A glutamate with greasy neighbours marks this site on a PIN domain-containing protein from an unclassified Nitratiruptor. It sits on a helix beside leucine and phenylalanine side chains, so an approaching nanobody meets charge and hydrophobic surface side by side.

Target sequence: MQNQKFSNTVYFDTNIVMDILDNKRTGHKEVFKLLELLFSKNIKILISEDMLSTIYYLVKDKEKVLKFFEVILNDWIVVPFEKEIIKKAIKISLEKSVDFEDVLQCLCAKKYNCIALITCDKKFIDCGVRIADYDEAIHLLTKY

Starting nanobody: EVQLVESGGGLVQAGGSLRLSCVASGITLSKYVNAWYRQPPGNERDWVATIMRDFPDYADSVKGRFTVSRDNAKNTLYLQMNSLEPEDTATYYCWDGRYDIWGQGTLVTVSS

The predicted pose of the binder on its target:
């Protein structure tokens, strides 16, 4: 199956998306600054499909979440994991005792050649894609 | 000159309504992310509402009573405030995400 390539994308970690939806999170204001920069630079946001079910589970206001999904489906790129990514993530997680979901996200970002995976998790794994928090992402993408 | 100018604030009785406007001049208001914040007397600035594209979101304390909207043709962001309570008393600030700039604020005072 042919790899899809999208020009100029970043991958959002689940917690970055939660920063949009939950005003009590410390990254709430910072995520909107990043969203504006991405929009101004025509850089697309990519996430995996499994994230939709995770977000729906985590957010109490289910109607808000579904309306949010309707909006992002017009702009954001939502892709599946495929069996190859899942198999590789299982192997890495078992061998290195790392978070399976983090490995899935990182491998997804790598497969689609994302400029960076955005996360504030300082312990996020290295799978060969650039990892950036809000400050690092803004610095990187302002020059892009 | 780039600025955001809020208007529509004032004194209102509890249960009343106000519509705040934020007009951008010298720039085009963002088509992606805009927000309203408020600063109650003696307190920190609190988030009130955000509009991301066509997706509005609200602080729990104002949900169901306030409505954020944006009219890009008029270069204006709005906040419709209904069923106002004394706890809504604050200076309200408009924020434009594209330029990361704030207006100078409009005072809303809700009397009991």

Every structure and binding outcome here is computed, and none has been measured. Numbering runs sequentially along each chain, without an antibody scheme.

That glutamate is the target's Glu36, which faces the binder's CDR1 loop. CDR2 reaches toward the target's Phe68 and Val71. All substitutions are in the binder.

## Step 1: Across the three loops

The form carrying p.Ser30Val, p.Tyr32Leu, p.Arg53His and p.Gly97Asp is predicted to grip the target far less tightly. No reliable pose emerges. Originally, binder Ser30 hydrogen-bonds to target Glu36, Tyr32 rests against Leu35, Glu36 and Phe39, and Arg53 pairs with Asp75. The substitutions disturb these and put an acid near Glu36, so none can be singled out.

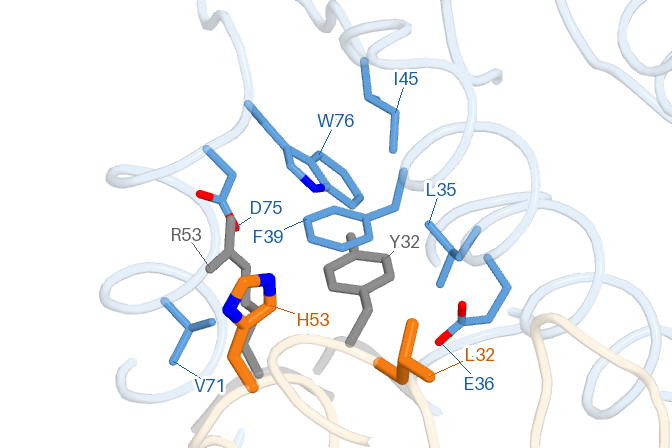
p.Tyr32Leu and p.Arg53His, overlaid on the earlier pose near target Leu35, Glu36, Phe39 and Asp75, with old side chains gray, new ones orange and target residues blue. The close-ups each come from a single predicted structure, whose polar contacts are dashed; some don't hold up in repeat predictions, and the text doesn't count them.

## Step 2: Positions 55 and 97

The change is p.Phe55Val with p.Gly97Lys, and the modelled hold is much looser, again without a dependable pose. In CDR2, Phe55 lies against target Leu21, Lys64, Lys67, Phe68 and Val71. Valine probably cannot span that patch, though the long lysine in CDR3 may also interfere.

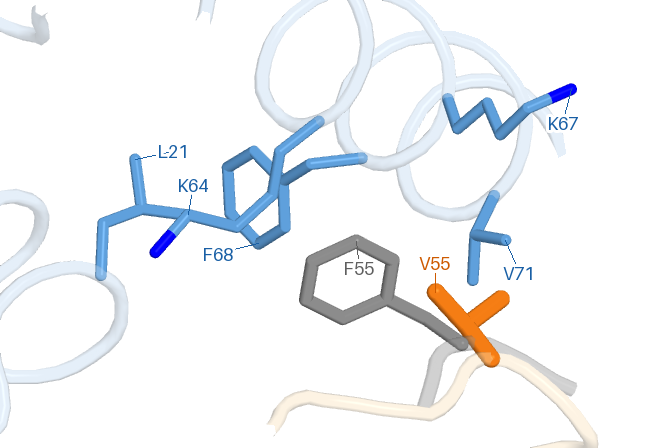
p.Phe55Val, overlaid on the earlier pose beside target Leu21, Phe68 and Val71.

## Step 3: Methionine in CDR1

My read on p.Tyr32Met is a probable gain in predicted affinity. Methionine keeps tyrosine's contacts with target Leu35, Glu36 and Phe39. Binder Lys31 now reaches Phe39 and Met52 reaches Leu35, while salt bridges to target Lys24 and Lys33 disappear. A flexible side chain may let its neighbours settle closer. This becomes the running best.

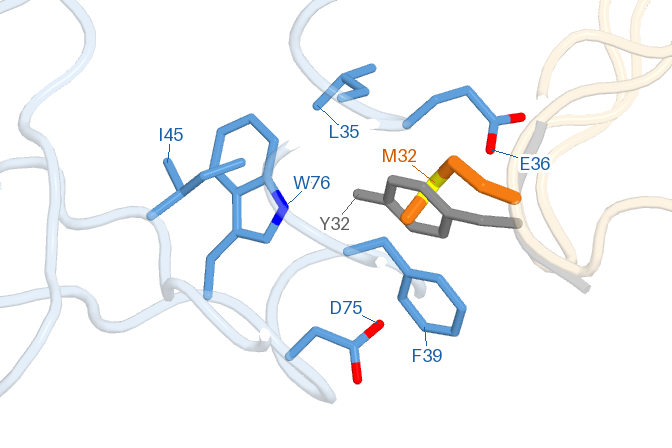
p.Tyr32Met beside target Leu35, Glu36 and Phe39.

## Step 4: Threonine and alanine

Together, p.Val33Thr and p.Gly97Ala are predicted to be neutral for binding. Threonine keeps valine's packing on target Phe32 and its backbone hydrogen bond to Glu36, but stops packing against Glu36. Alanine touches both residues, where glycine only grazed Glu36. Binder Met32 and Met52 lose Leu35, so gains and losses may cancel. Neither substitution is kept.

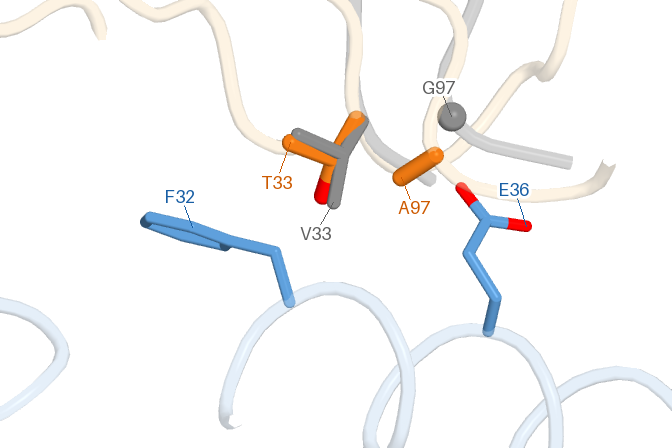
p.Val33Thr and p.Gly97Ala beside target Phe32 and Glu36.

## Step 5: A ring at position 52

As I see the prediction, p.Met52Phe is a large loss for binding. The ring keeps methionine's contacts with target Leu35 and Phe68 and adds Phe32, while binder Lys31 leaves Phe39. The contacts alone don't explain the drop, but a rigid ring may fit less comfortably here than a bendable chain.

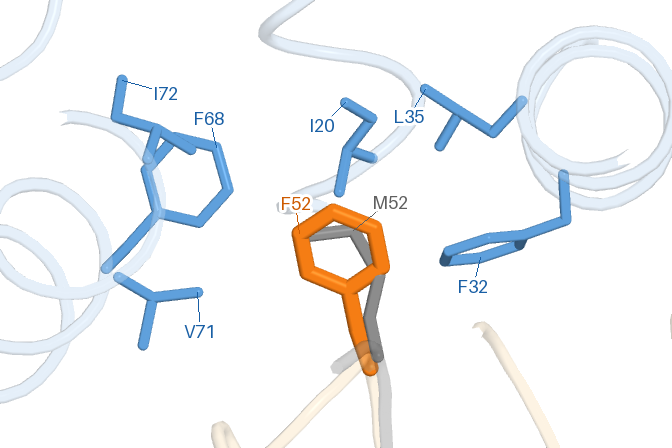
p.Met52Phe among target Phe32, Leu35 and Phe68.

## Step 6: CDR1 and position 50

The computed binding verdict on p.Ser30Pro, p.Met32Tyr, p.Val33Thr and p.Thr50Val is an improvement. Proline trades serine's hydrogen bond to target Glu36 for packing on Phe39. The returning tyrosine lies on Leu35 and Phe39 and hydrogen-bonds to Asp75 and Trp76, bonds that neither methionine nor the starting tyrosine made. Thr33 and Val50 both stay against target Phe32.

Since methionine beat tyrosine earlier, the ring's value probably depends on its neighbours, though credit cannot be divided. All four substitutions enter the running best.

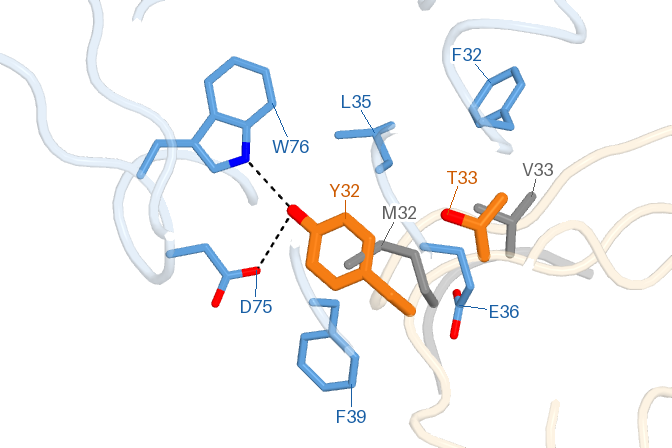
p.Met32Tyr and p.Val33Thr near target Phe32, Glu36, Phe39, Asp75 and Trp76.

## Step 7: Positions 32 and 53

With p.Tyr32Ile and p.Arg53Ala, the binder is expected to grip far less tightly. The model finds no convincing pose. Isoleucine lacks the hydroxyl to bond with target Asp75 and Trp76, and alanine cannot form arginine's salt bridge to Asp75. This step alone cannot say which matters more.

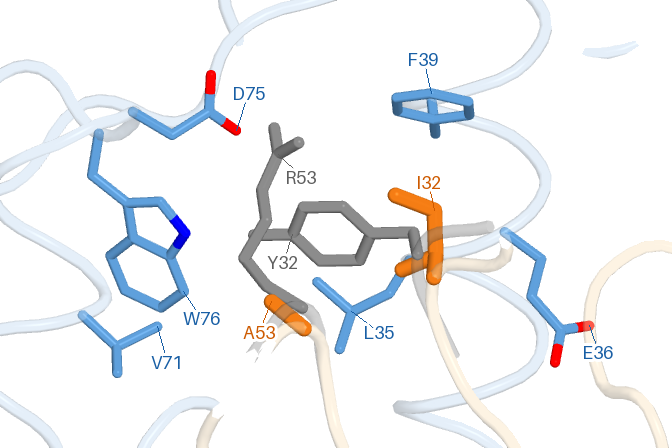
p.Tyr32Ile and p.Arg53Ala near target Phe39, Val71, Asp75 and Trp76.

## Step 8: Tryptophan and lysine

Making p.Met52Trp and p.Arg98Lys leaves the predicted hold much looser. Tryptophan gives up target Ile20 but adds Phe32, Ile72 and Trp76, while lysine in CDR3 keeps Glu36 and loses Ser40. Binder Pro30 comes off Phe39, and Tyr32 loses Leu35 and its bond to Asp75. Bulk at position 52 may displace CDR1, although the lysine's part is unresolved.

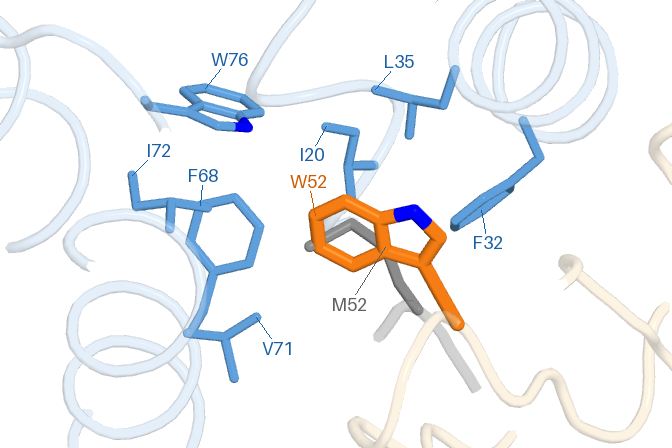
p.Met52Trp among target Phe32, Leu35, Phe68, Ile72 and Trp76.

## Step 9: Glycine and glutamine

I read p.Pro30Gly with p.Tyr32Gln as a probable steep loss in computed affinity. No pose is trustworthy. Both original side chains lean on target Phe39. Glycine offers it no side chain and makes the loop more flexible, while glutamine is a polar partner for a greasy surface. Either could be responsible.

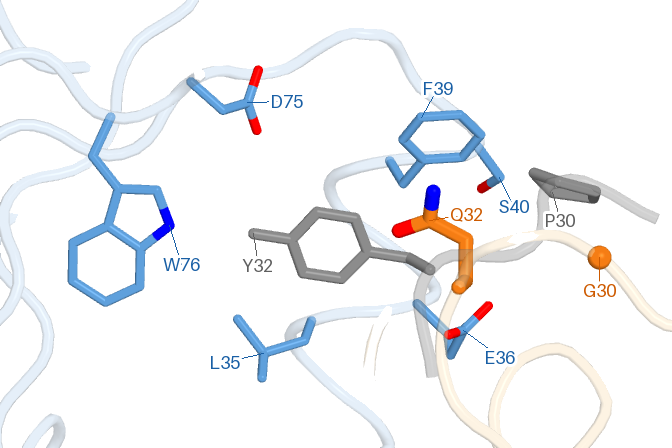
p.Tyr32Gln and p.Pro30Gly near target Leu35, Glu36 and Phe39.

## Step 10: Position 52 in a new setting

On the current running best, p.Met52Phe is predicted to be strongly unfavorable for binding. The ring swaps target Ile20 for Phe32, while binder Pro30 loses Phe39 and Arg98 loses Ser40. Each aromatic variant at position 52 has cost a CDR1 contact with Phe39, which suggests that a ring shifts how the binder sits.

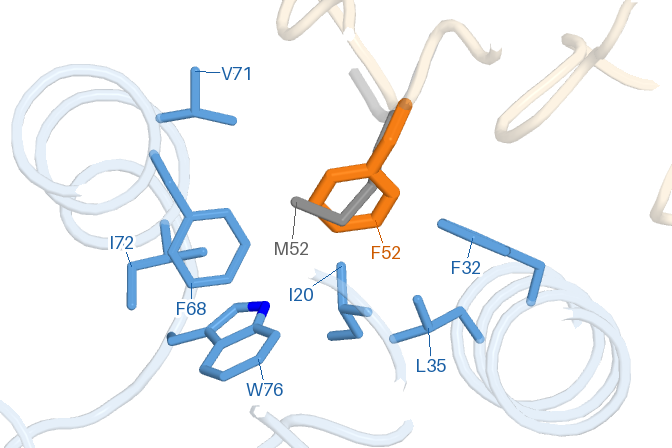
p.Met52Phe near target Ile20, Phe32, Leu35 and Phe68.

## Step 11: Moving an aspartate

To my eye, p.Thr33Asp with p.Asp100Tyr is a large predicted loss for binding. The complex has no reliable pose. Aspartate at position 33 brings negative charge close to target Glu36 and Phe32, while tyrosine in CDR3 removes the acid that paired with target Lys29 and Lys33. Both are plausible causes.

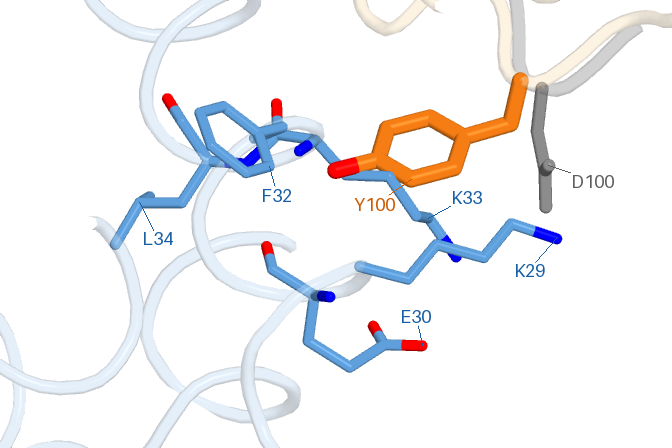
p.Asp100Tyr, overlaid on the earlier pose near target Lys29 and Lys33.

## Step 12: Two tyrosines

For p.Pro30Tyr with p.Phe55Tyr, the modelled verdict is much worse binding. Again no pose is convincing. A large ring replaces the compact proline against target Phe39, and position 55 brings a hydroxyl to the patch around Leu21, Phe68 and Val71. Crowding or a buried polar group could explain it.

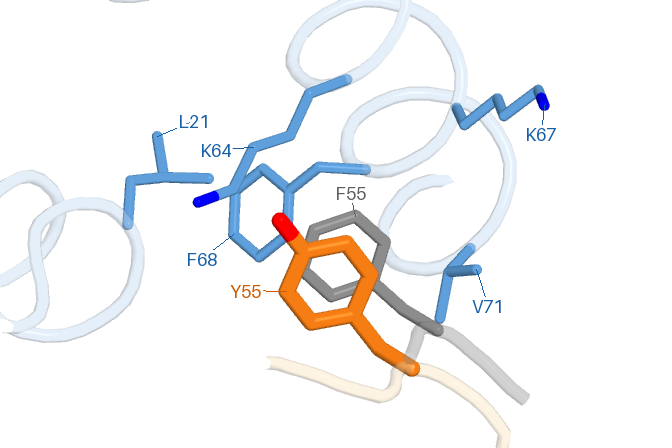
p.Phe55Tyr beside target Leu21, Lys64, Phe68 and Val71.

## Step 13: Positions 56 and 97

The p.Pro56Ile and p.Gly97Ala form is predicted to grip the target more tightly. Alanine packs against target Glu36, which glycine only brushed. Binder Tyr32 adds packing on Asp75 and Met52 on Phe32, while Phe55 loses Lys67 and Arg98 loses Ser40.

Position 56 makes no lasting contact with either side chain, so any effect there is probably through loop shape. Ala97 was part of a neutral pair in step 4 and cannot claim the gain alone. Both join the running best.

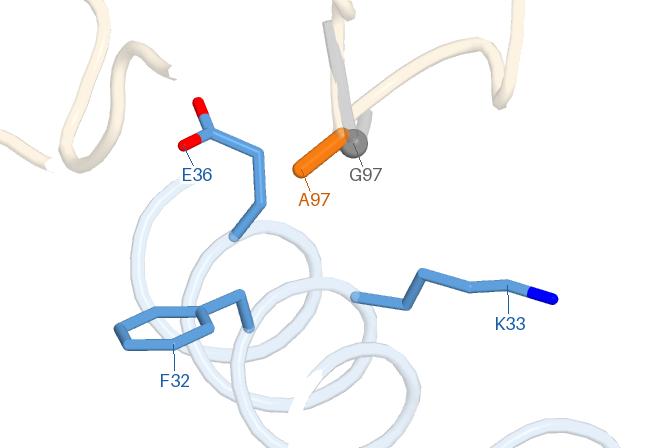
p.Gly97Ala near target Phe32, Lys33 and Glu36.

## Step 14: Position 53 alone

With p.Arg53Ala, the computed hold is neither tighter nor looser. The salt bridge to target Asp75 vanishes, and alanine hardly reaches Val71. The bridge may be worth little because water competes for both charges. This points toward p.Tyr32Ile as the problem in step 7, although the background has changed. Arginine stays.

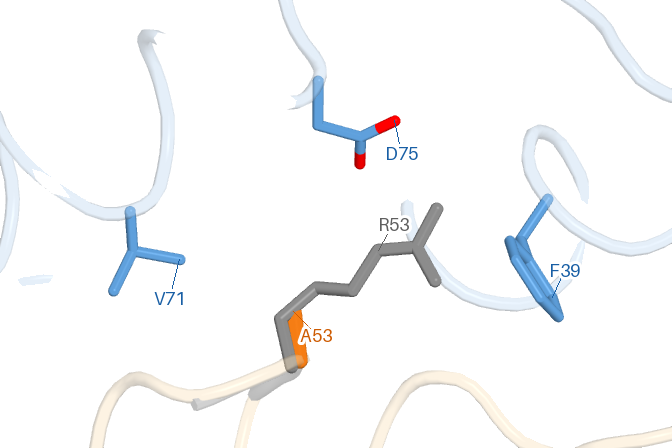
p.Arg53Ala near target Val71 and Asp75.

## Step 15: Acid to amide

My read on p.Asp54Asn is probably no real difference in predicted affinity. Both side chains merely skim target Val71, so the charge on this CDR2 residue seems to matter little. The running best keeps aspartate.

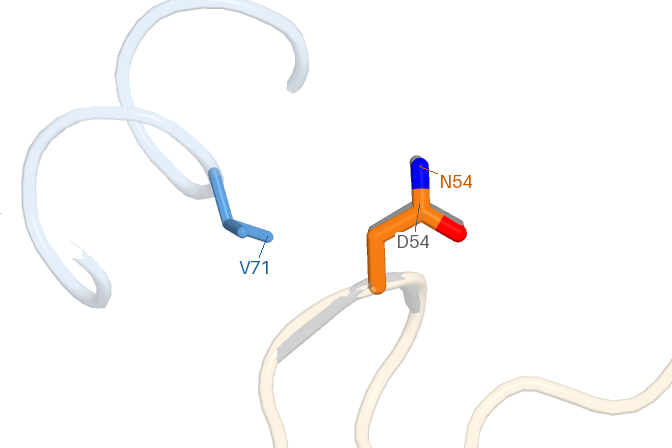
p.Asp54Asn beside target Val71.

## Step 16: Leucine in CDR2

p.Phe55Leu is computed to be strongly unfavorable for binding. Leucine keeps target Phe68 and picks up Lys67, but loses Leu21, Lys64 and Val71. Binder Tyr32 also stops packing on Asp75, and Met52 on Leu35. With this substitution isolated, hydrophobicity alone looks insufficient: the patch seems to need phenylalanine's broad, flat ring.

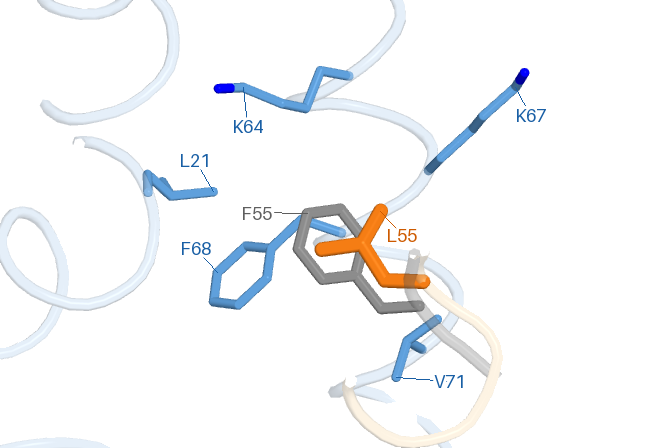
p.Phe55Leu among target Leu21, Lys64, Lys67, Phe68 and Val71.

## What this target wants

The overall best is the design from step 13, with a confidently modelled interface and far better predicted binding than the start. It carries p.Ser30Pro, p.Val33Thr, p.Thr50Val, p.Pro56Ile and p.Gly97Ala.

Final nanobody: EVQLVESGGGLVQAGGSLRLSCVASGITLPKYTNAWYRQPPGNERDWVAVIMRDFIDYADSVKGRFTVSRDNAKNTLYLQMNSLEPEDTATYYCWDARYDIWGQGTLVTVSS

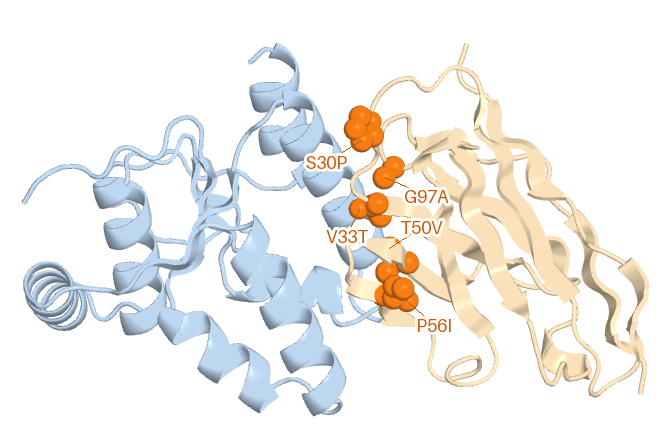
The whole final complex, with the target pale blue, the binder pale orange and side chains that differ from the start as orange spheres.

The predictions favor a close fit to the target's hydrophobic helical surface, with flexible Met52 against Phe32, Leu35 and Phe68, and the ring of Phe55 across Leu21, Phe68 and Val71. Binder position 32 should cover Leu35 and Phe39. Methionine serves, as does tyrosine, which in the final loop also bonds to Asp75 and Trp76.

With less certainty, they favor compact residues at binder positions 30, 33, 50 and 97. Binder Arg98 and Asp100 offer complementary charges to target Glu36 and to Lys29 and Lys33, though neither is tested alone. Positions 53 and 54 appear tolerant.

The clearest things to avoid are an aromatic ring at position 52 and a smaller side chain at 55. New charges at 33 or 97, and leucine, isoleucine or glutamine at 32, are also suspect, but their poor predictions all come in combination with other substitutions.